Engineer: The target is a peptidyl-prolyl cis-trans isomerase, and the sequence used here may be one domain of it: MTDQVQKEYIKVETKYGNVFFEFFEQDAPKHVAAFKKLTKDGFYNGLVFHRVVSDFVAQTGDPTGTGTGGPGYNLKAEFNDRPHVRGALGMARAGHPDSAGSQFYFVLKDARFLDHEYTVFGQVVKGMEVVDQIVQGDKMDKVTLVTEID
The binder is a nanobody, numbered sequentially along the chain, and it starts as: EVQLVESGGGLVQPGGSLRLSCAASGVTFSTYTMGWFRQAPGKGREFVATHMRYSSGSRTNYADSVKGRFTISRDNAGNSVYLQMNSLRAEDTAVYYCLFLKYDGGGPSPSDIYWGQGTQVTVSS

Here is the predicted structure of the unmutated complex.
Amino acid sequence: MTDQVQKEYIKVETKYGNVFFEFFEQDAPKHVAAFKKLTKDGFYNGLVFHRVVSDFVAQTGDPTGTGTGGPGYNLKAEFNDRPHVRGALGMARAGHPDSAGSQFYFVLKDARFLDHEYTVFGQVVKGMEVVDQIVQGDKMDKVTLVTEID
Amino acid sequence: EVQLVESGGGLVQPGGSLRLSCAASGVTFSTYTMGWFRQAPGKGREFVATHMRYSSGSRTNYADSVKGRFTISRDNAGNSVYLQMNSLRAEDTAVYYCLFLKYDGGGPSPSDIYWGQGTQVTVSS
Repeated sequence: MTDQVQKEYIKVETKYGNVFFEFFEQDAPKHVAAFKKLTKDGFYNGLVFHRVVSDFVAQTGDPTGTGTGGPGYNLKAEFNDRPHVRGALGMARAGHPDSAGSQFYFVLKDARFLDHEYTVFGQVVKGMEVVDQIVQGDKMDKVTLVTEID
Repeated sequence: EVQLVESGGGLVQPGGSLRLSCAASGVTFSTYTMGWFRQAPGKGREFVATHMRYSSGSRTNYADSVKGRFTISRDNAGNSVYLQMNSLRAEDTAVYYCLFLKYDGGGPSPSDIYWGQGTQVTVSS
């Protein structure tokens, strides 16, 4: 008898409330696995939204807060058919397509011109109104894997 | 400033072929994507095909609806891309827009995107 596999979500705690997003494991399996690992290690706790562009993206996940940092490794691109619609999660990268690391962004407004140029790995399922309040310099107070959305 | 000029659109019967061209001028970046999006009446712009250029290679991608029928290519010396469209269907009728997307920072930016004026493709019997 095997245990039932439970779906995992990310819970992001901010001063405005909580954000929950789901993963697209089939579309971006290596990116999702890396994100889960960094989350379990506490890597994302306390990191700032170092770049927020109105009606476009809120970007975070850089331990240095400068836009140039990462986890010490790169991920190969997993470009896929998931669209950059409001609430999508994309992996930031440098010019090389295989240069994603730990930085990611929330899509604030549909940006379909990014489709197939950046890896989409998830989608906000609750708290998009919290994401809308984020400004540059705000923090992810705590980032955890959870199995229930509250 | 990057400027894009599309050409090659027109009227064609189902099953026919067309070749679109897009020439980019003002390119000062070594890593960029050029490609094609299309917009049918009453719909948003949708992905068709892209050619990404980077320091150690290149990468192409196609929408599922055009795989095996459309081929994107670029010239080796210039900043032009071509879309060879074979086995055209009525559903391919749209304005086709050239895209130029640059990569000179740590993530997506609104200033990374350039669009052409569009060229009409009409597939009708």
The structures discussed here are computed models, and every gain or loss in binding is a forecast, not a laboratory measurement.

Engineer: The first round changes the middle of the binder's CDR2 with R59->Y. A long, charged side chain becomes an aromatic one. What happens?

Analyst: Y59 is expected to be a weaker binder, so the parent sequence stays as it is. In the parent, the binder's R59 forms a salt bridge with the target's D98 and rests against the target's F79. The model gives no trustworthy placement for the variant, so its new contacts can't be read. A likely reason is that tyrosine has no positive charge to pair with D98.

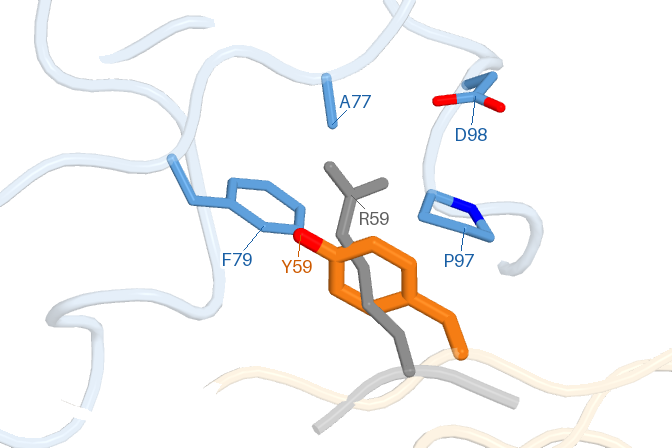
Close-up of R59->Y, with the old side chain in gray, the new one in orange and the target's A77, F79, P97 and D98 in blue. Dashes in these pictures mark polar contacts in a single prediction; the description keeps to bonds found in a majority of the models.

Engineer: The second round stays in CDR2 with M52->F, which swaps a flexible hydrophobic side chain for a rigid aromatic one.

Analyst: It is expected to be a much weaker binder, and M52 stays. That methionine touches F79, R93 and P97 on the target. With phenylalanine, the modelled complex is too uncertain to show what replaces those contacts. The stiffer ring may fit this spot poorly, but the contacts can't confirm it.

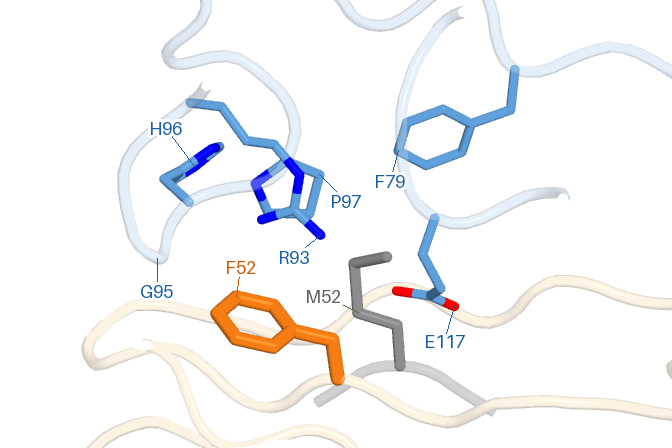
Close-up of M52->F, with the target's F79, R93, G95, H96, P97 and E117.

Engineer: Back to position 59, this time with R59->G, which removes the side chain altogether.

Analyst: G59 is expected to be a much weaker binder than the parent sequence, which is kept. Glycine can offer neither the salt bridge to D98 nor the packing on F79, and the binding arrangement is again predicted without confidence. The result fits the idea that the charge on R59 matters.

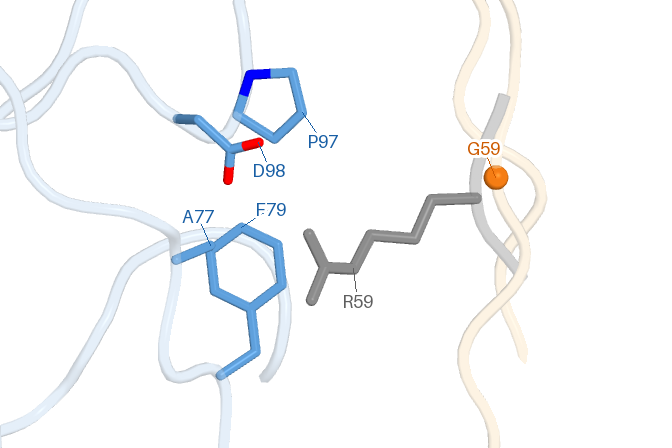
Close-up of R59->G, with the target's A77, F79, P97 and D98.

Engineer: And R59->T, which is small but still polar?

Analyst: This too is expected to be a much weaker binder, so R59 remains. Threonine is polar but uncharged, so it can't rebuild the salt bridge with D98. The model doesn't settle on a reliable pose here either. Three different replacements have now lost ground, and all three lack the positive charge.

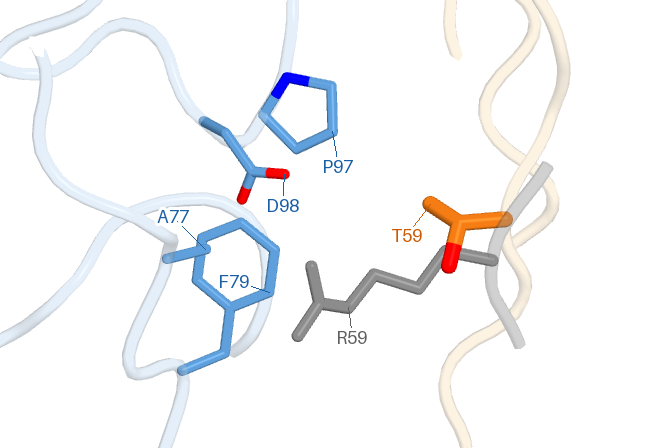
Close-up of R59->T, with the target's A77, F79, P97 and D98.

Engineer: The fifth round moves to the long CDR3 loop with P108->A, which trims a proline to a single methyl group.

Analyst: A108 is expected to be a much weaker binder, and the parent sequence is unchanged. P108 sits among the target's F56, Y105, L114 and Y118, and its backbone hydrogen-bonds to R51. No dependable pose emerges for the variant. Alanine is probably too small to fill that largely hydrophobic site.

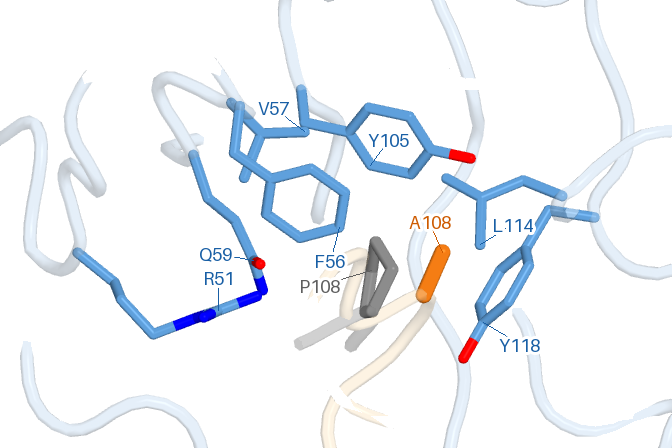
Close-up of P108->A, the variant laid onto the parent's pose, with the target's R51, F56, V57, Q59, Y105, L114 and Y118.

Engineer: Also in CDR3, L99->I keeps the same atoms but moves the branch point. Does that matter?

Analyst: It seems to, because I99 is expected to be a weaker binder and L99 is retained. The contacts don't explain why. L99 makes only slight contact with the target's F113, and the variant's pose is too unsure to compare.

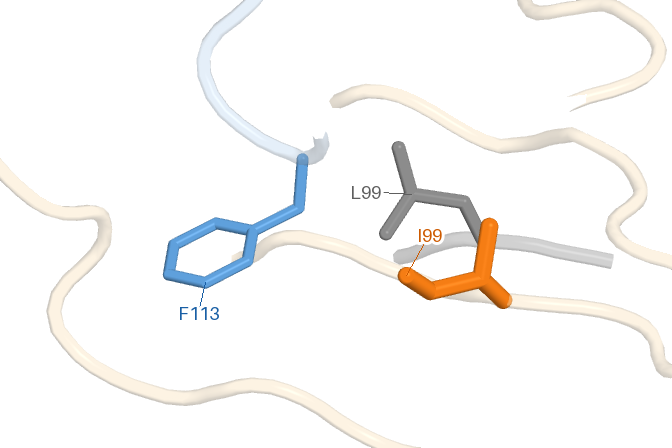
Close-up of L99->I, with the target's F113.

Engineer: The seventh round turns to CDR1 with T31->L, trading a small polar residue for a larger hydrophobic one.

Analyst: L31 is expected to be a much weaker binder, so T31 stays. The threonine lies against the target's G95. The variant's pose can't be trusted, so there is no visible clash or lost bond to point to. The loss of polarity is one possible cause.

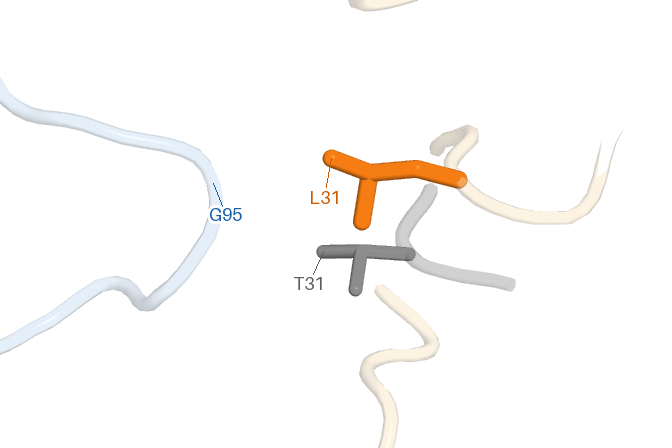
Close-up of T31->L, with the target's G95.

Engineer: Next is L101->R in CDR3, where a hydrophobic side chain becomes long and positively charged.

Analyst: R101 is expected to be a stronger binder, and it joins the parent sequence. L101 only packed against the target's E117. R101 still touches E117 but now forms a salt bridge with it, packs on L114 and has its side chain hydrogen-bonded to the backbone of F113. Pairing opposite charges is the likeliest source of the gain.

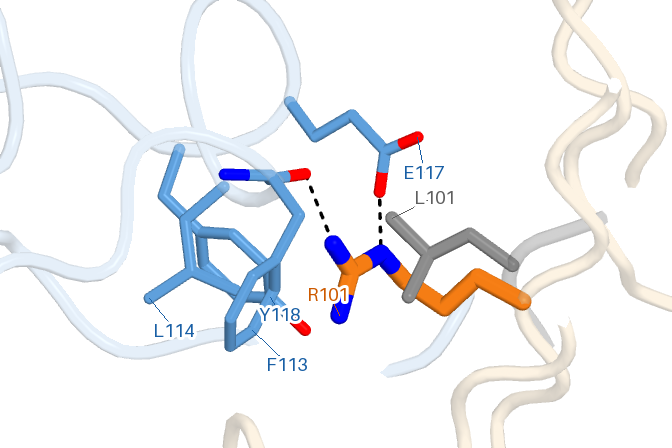
Close-up of L101->R, with the target's F113, L114, E117 and Y118.

Engineer: With R101 in place, P108->L revisits the position where alanine was tried. Leucine is hydrophobic too, but bulkier.

Analyst: It is expected to bind about as strongly as the parent sequence, which is kept. L108 holds the backbone hydrogen bond to R51 and the packing on Y105, L114 and Y118, while contact with F56 gives way to contact with A92. Nearby, the backbone of G106 bonds to Y118 instead of Q59. Leucine probably has enough bulk to fill the space that alanine could not.

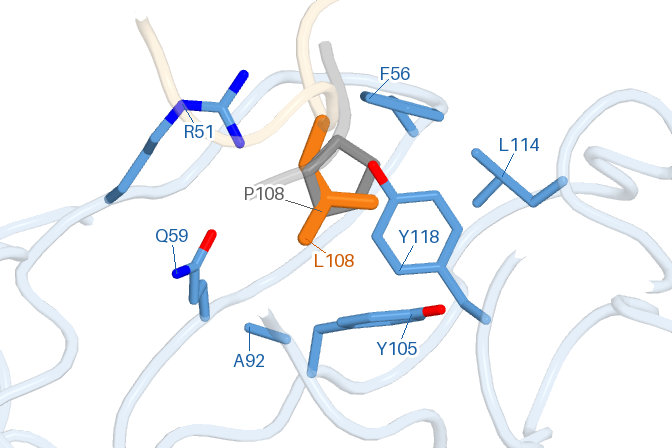
Close-up of P108->L, with the target's R51, F56, Q59, A92, Y105, L114 and Y118.

Engineer: The tenth round is Y54->V in CDR2, replacing an aromatic ring with a small aliphatic group.

Analyst: V54 is expected to be a weaker binder, so Y54 remains. The tyrosine packs on the target's H96 and P97, whereas valine only grazes G95 and P97. The binder's S56 also loses its hydrogen bond to H96, and M52 loses its contact with F79. The simplest reading is that valine is too small to cover this patch.

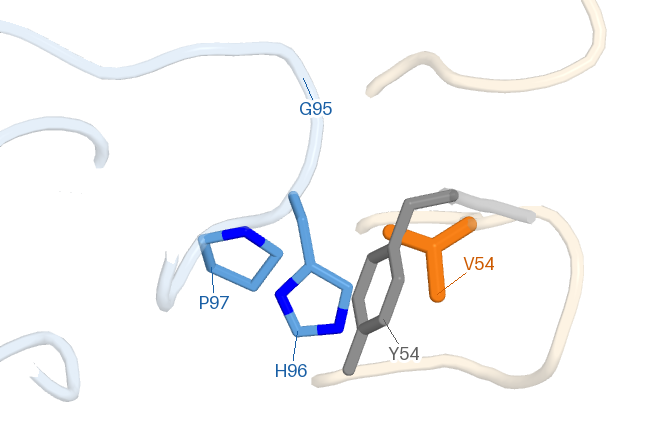
Close-up of Y54->V, with the target's G95, H96 and P97.

Engineer: Then G106->Y in CDR3, which puts a large aromatic side chain where there was none.

Analyst: Y106 is expected to be a much stronger binder, and it becomes part of the parent sequence. G106 offered only a backbone hydrogen bond to the target's Q59. Y106 keeps that bond, packs on A92, R93, A94 and Q103, and hydrogen-bonds through its side chain to the backbone of S99 and G101. Its neighbour G107 also gains a backbone-to-backbone bond with R93. The gain plausibly comes from a side chain that is both large and able to hydrogen-bond.

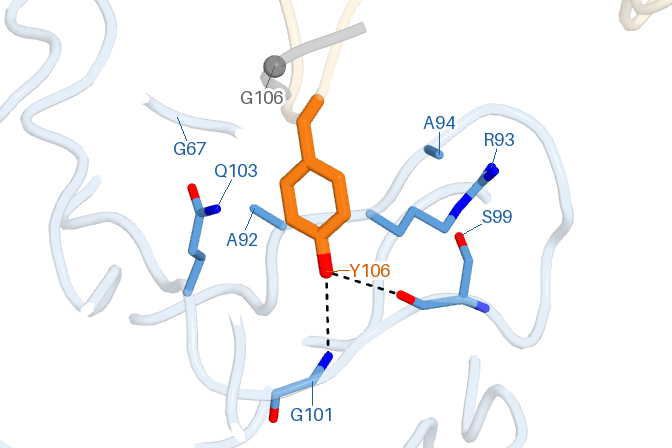
Close-up of G106->Y, with the target's G67, A92, R93, A94, S99, G101 and Q103.

Engineer: Returning to CDR1, T31->D adds a negative charge where leucine was tried before.

Analyst: D31 is expected to be neither stronger nor weaker to any clear degree, so the parent sequence keeps T31. Aspartate still packs on G95, though R59 loses its contact with F79. The added charge seems to find no strong partner and no strong opponent.

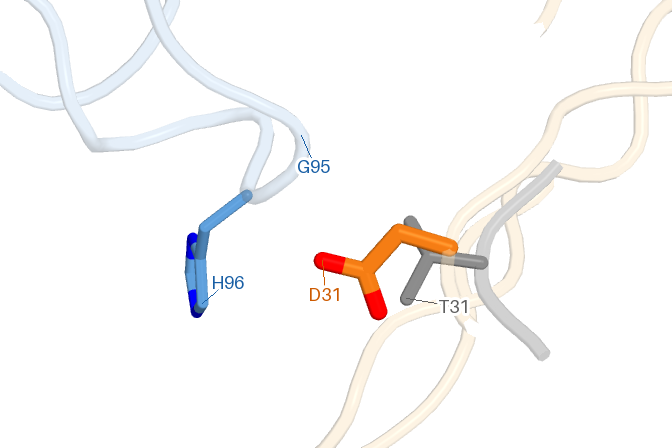
Close-up of T31->D, with the target's G95 and H96.

Engineer: Y54->R goes back to the CDR2 tyrosine, replacing the ring with a long charged chain.

Analyst: R54 is expected to be a much weaker binder, and Y54 is kept. Arginine still touches P97 but loses H96, and S56 again loses its hydrogen bond to H96. T31 also comes away from G95. Arginine is long enough to reach the surface, so the missing aromatic ring is a reasonable suspect.

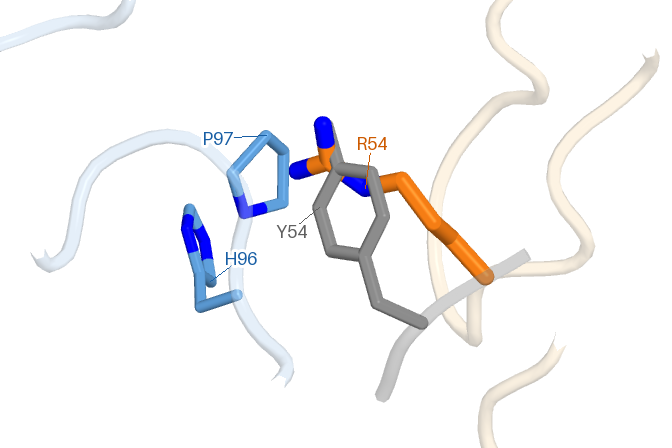
Close-up of Y54->R, with the target's H96 and P97.

Engineer: Position 31 comes up again with T31->H, a larger polar ring.

Analyst: H31 is expected to be a weaker binder, so T31 stays. It packs on G95 just as threonine does, and the contacts give no reason for the drop.

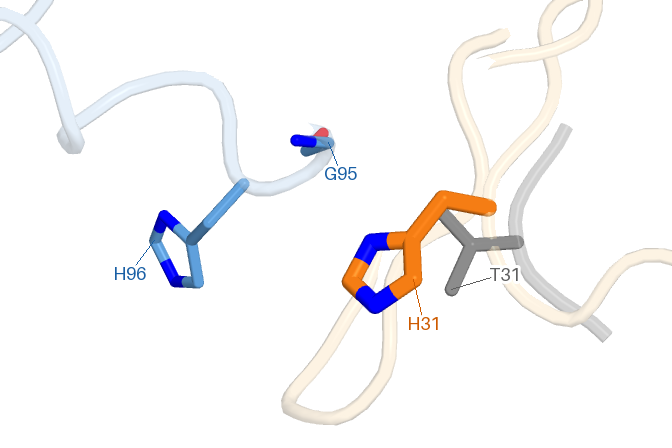
Close-up of T31->H, with the target's G95 and H96.

Engineer: P110->Q, near the end of CDR3, exchanges a compact ring for a longer polar chain.

Analyst: Q110 is expected to match the parent sequence, which is not changed. P110 packs on the target's F56, and glutamine does the same while also reaching F113. Its longer chain may make up for being more polar.

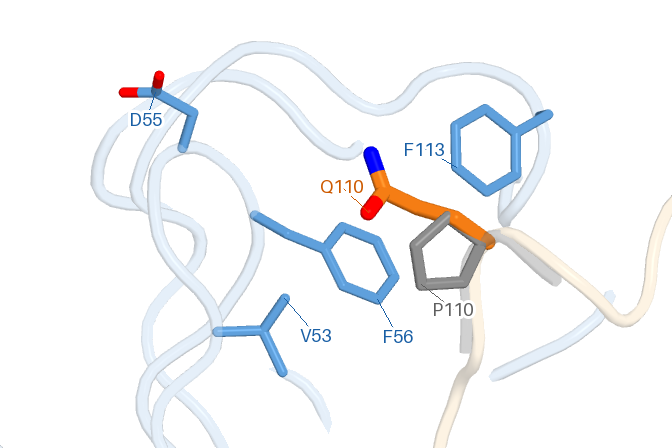
Close-up of P110->Q, with the target's V53, D55, F56 and F113.

Engineer: In CDR1, T33->S removes one methyl group and keeps the hydroxyl.

Analyst: S33 is expected to be a stronger binder, and it is carried forward. It keeps the hydrogen bond to the target's E117 but gives up threonine's packing there. Elsewhere, N61 gains contact with F79 as R59 loses it. These changes roughly offset each other, so the contacts don't really explain the improvement.

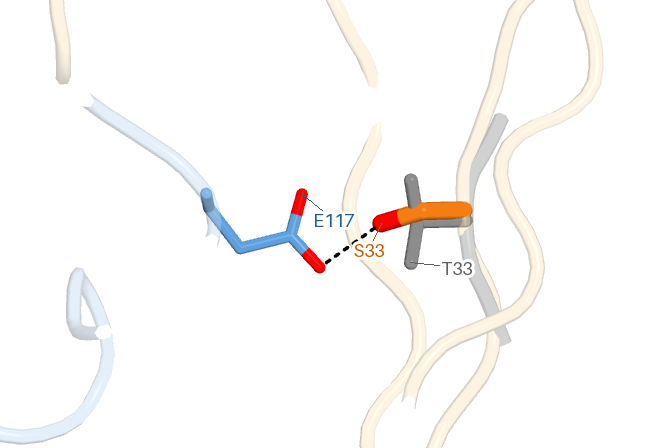
Close-up of T33->S, with the target's E117.

Engineer: Which design comes out best overall?

Analyst: The one carrying T33->S + L101->R + G106->Y, which is expected to be a much stronger binder than the starting nanobody. Its sequence is: EVQLVESGGGLVQPGGSLRLSCAASGVTFSTYSMGWFRQAPGKGREFVATHMRYSSGSRTNYADSVKGRFTISRDNAGNSVYLQMNSLRAEDTAVYYCLFRKYDGYGPSPSDIYWGQGTQVTVSS

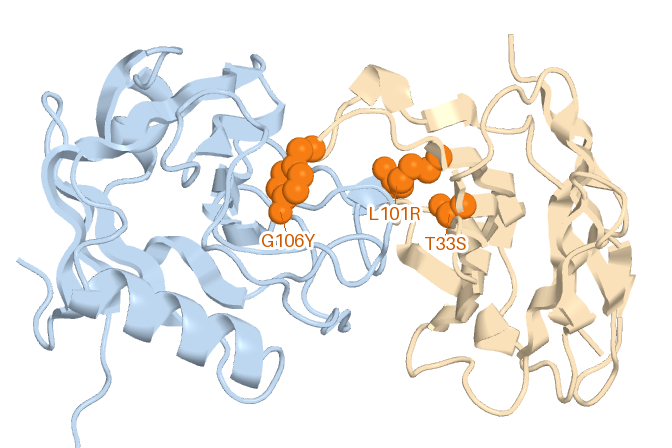
The whole final complex, with the target in pale blue, the binder in pale orange and the side chains that differ from the start as orange spheres.

Engineer: So what does this target want from a binder?

Analyst: The predictions favor charge in two places. Position 59 wants arginine opposite D98, since tyrosine, glycine and threonine all lose ground. Position 101 gains from arginine opposite E117, though no other replacement was tried there.

Position 106 favors a large aromatic side chain that can also hydrogen-bond, and tyrosine is the only example. Position 54 favors tyrosine against H96 and P97, while valine and arginine both fall short. At 108, proline and leucine serve about equally well and alanine does not, so bulk looks important.

Some positions call for caution. M52 and L99 are best left alone, judging from one replacement each. Position 31 accepts threonine or aspartate but not leucine or histidine, and no simple rule covers all four. Position 110 tolerates glutamine. At 33, serine is favored for reasons the contacts leave open.

What to avoid, then, is removing the charge at 59, shrinking 108 to alanine or giving up the ring at 54.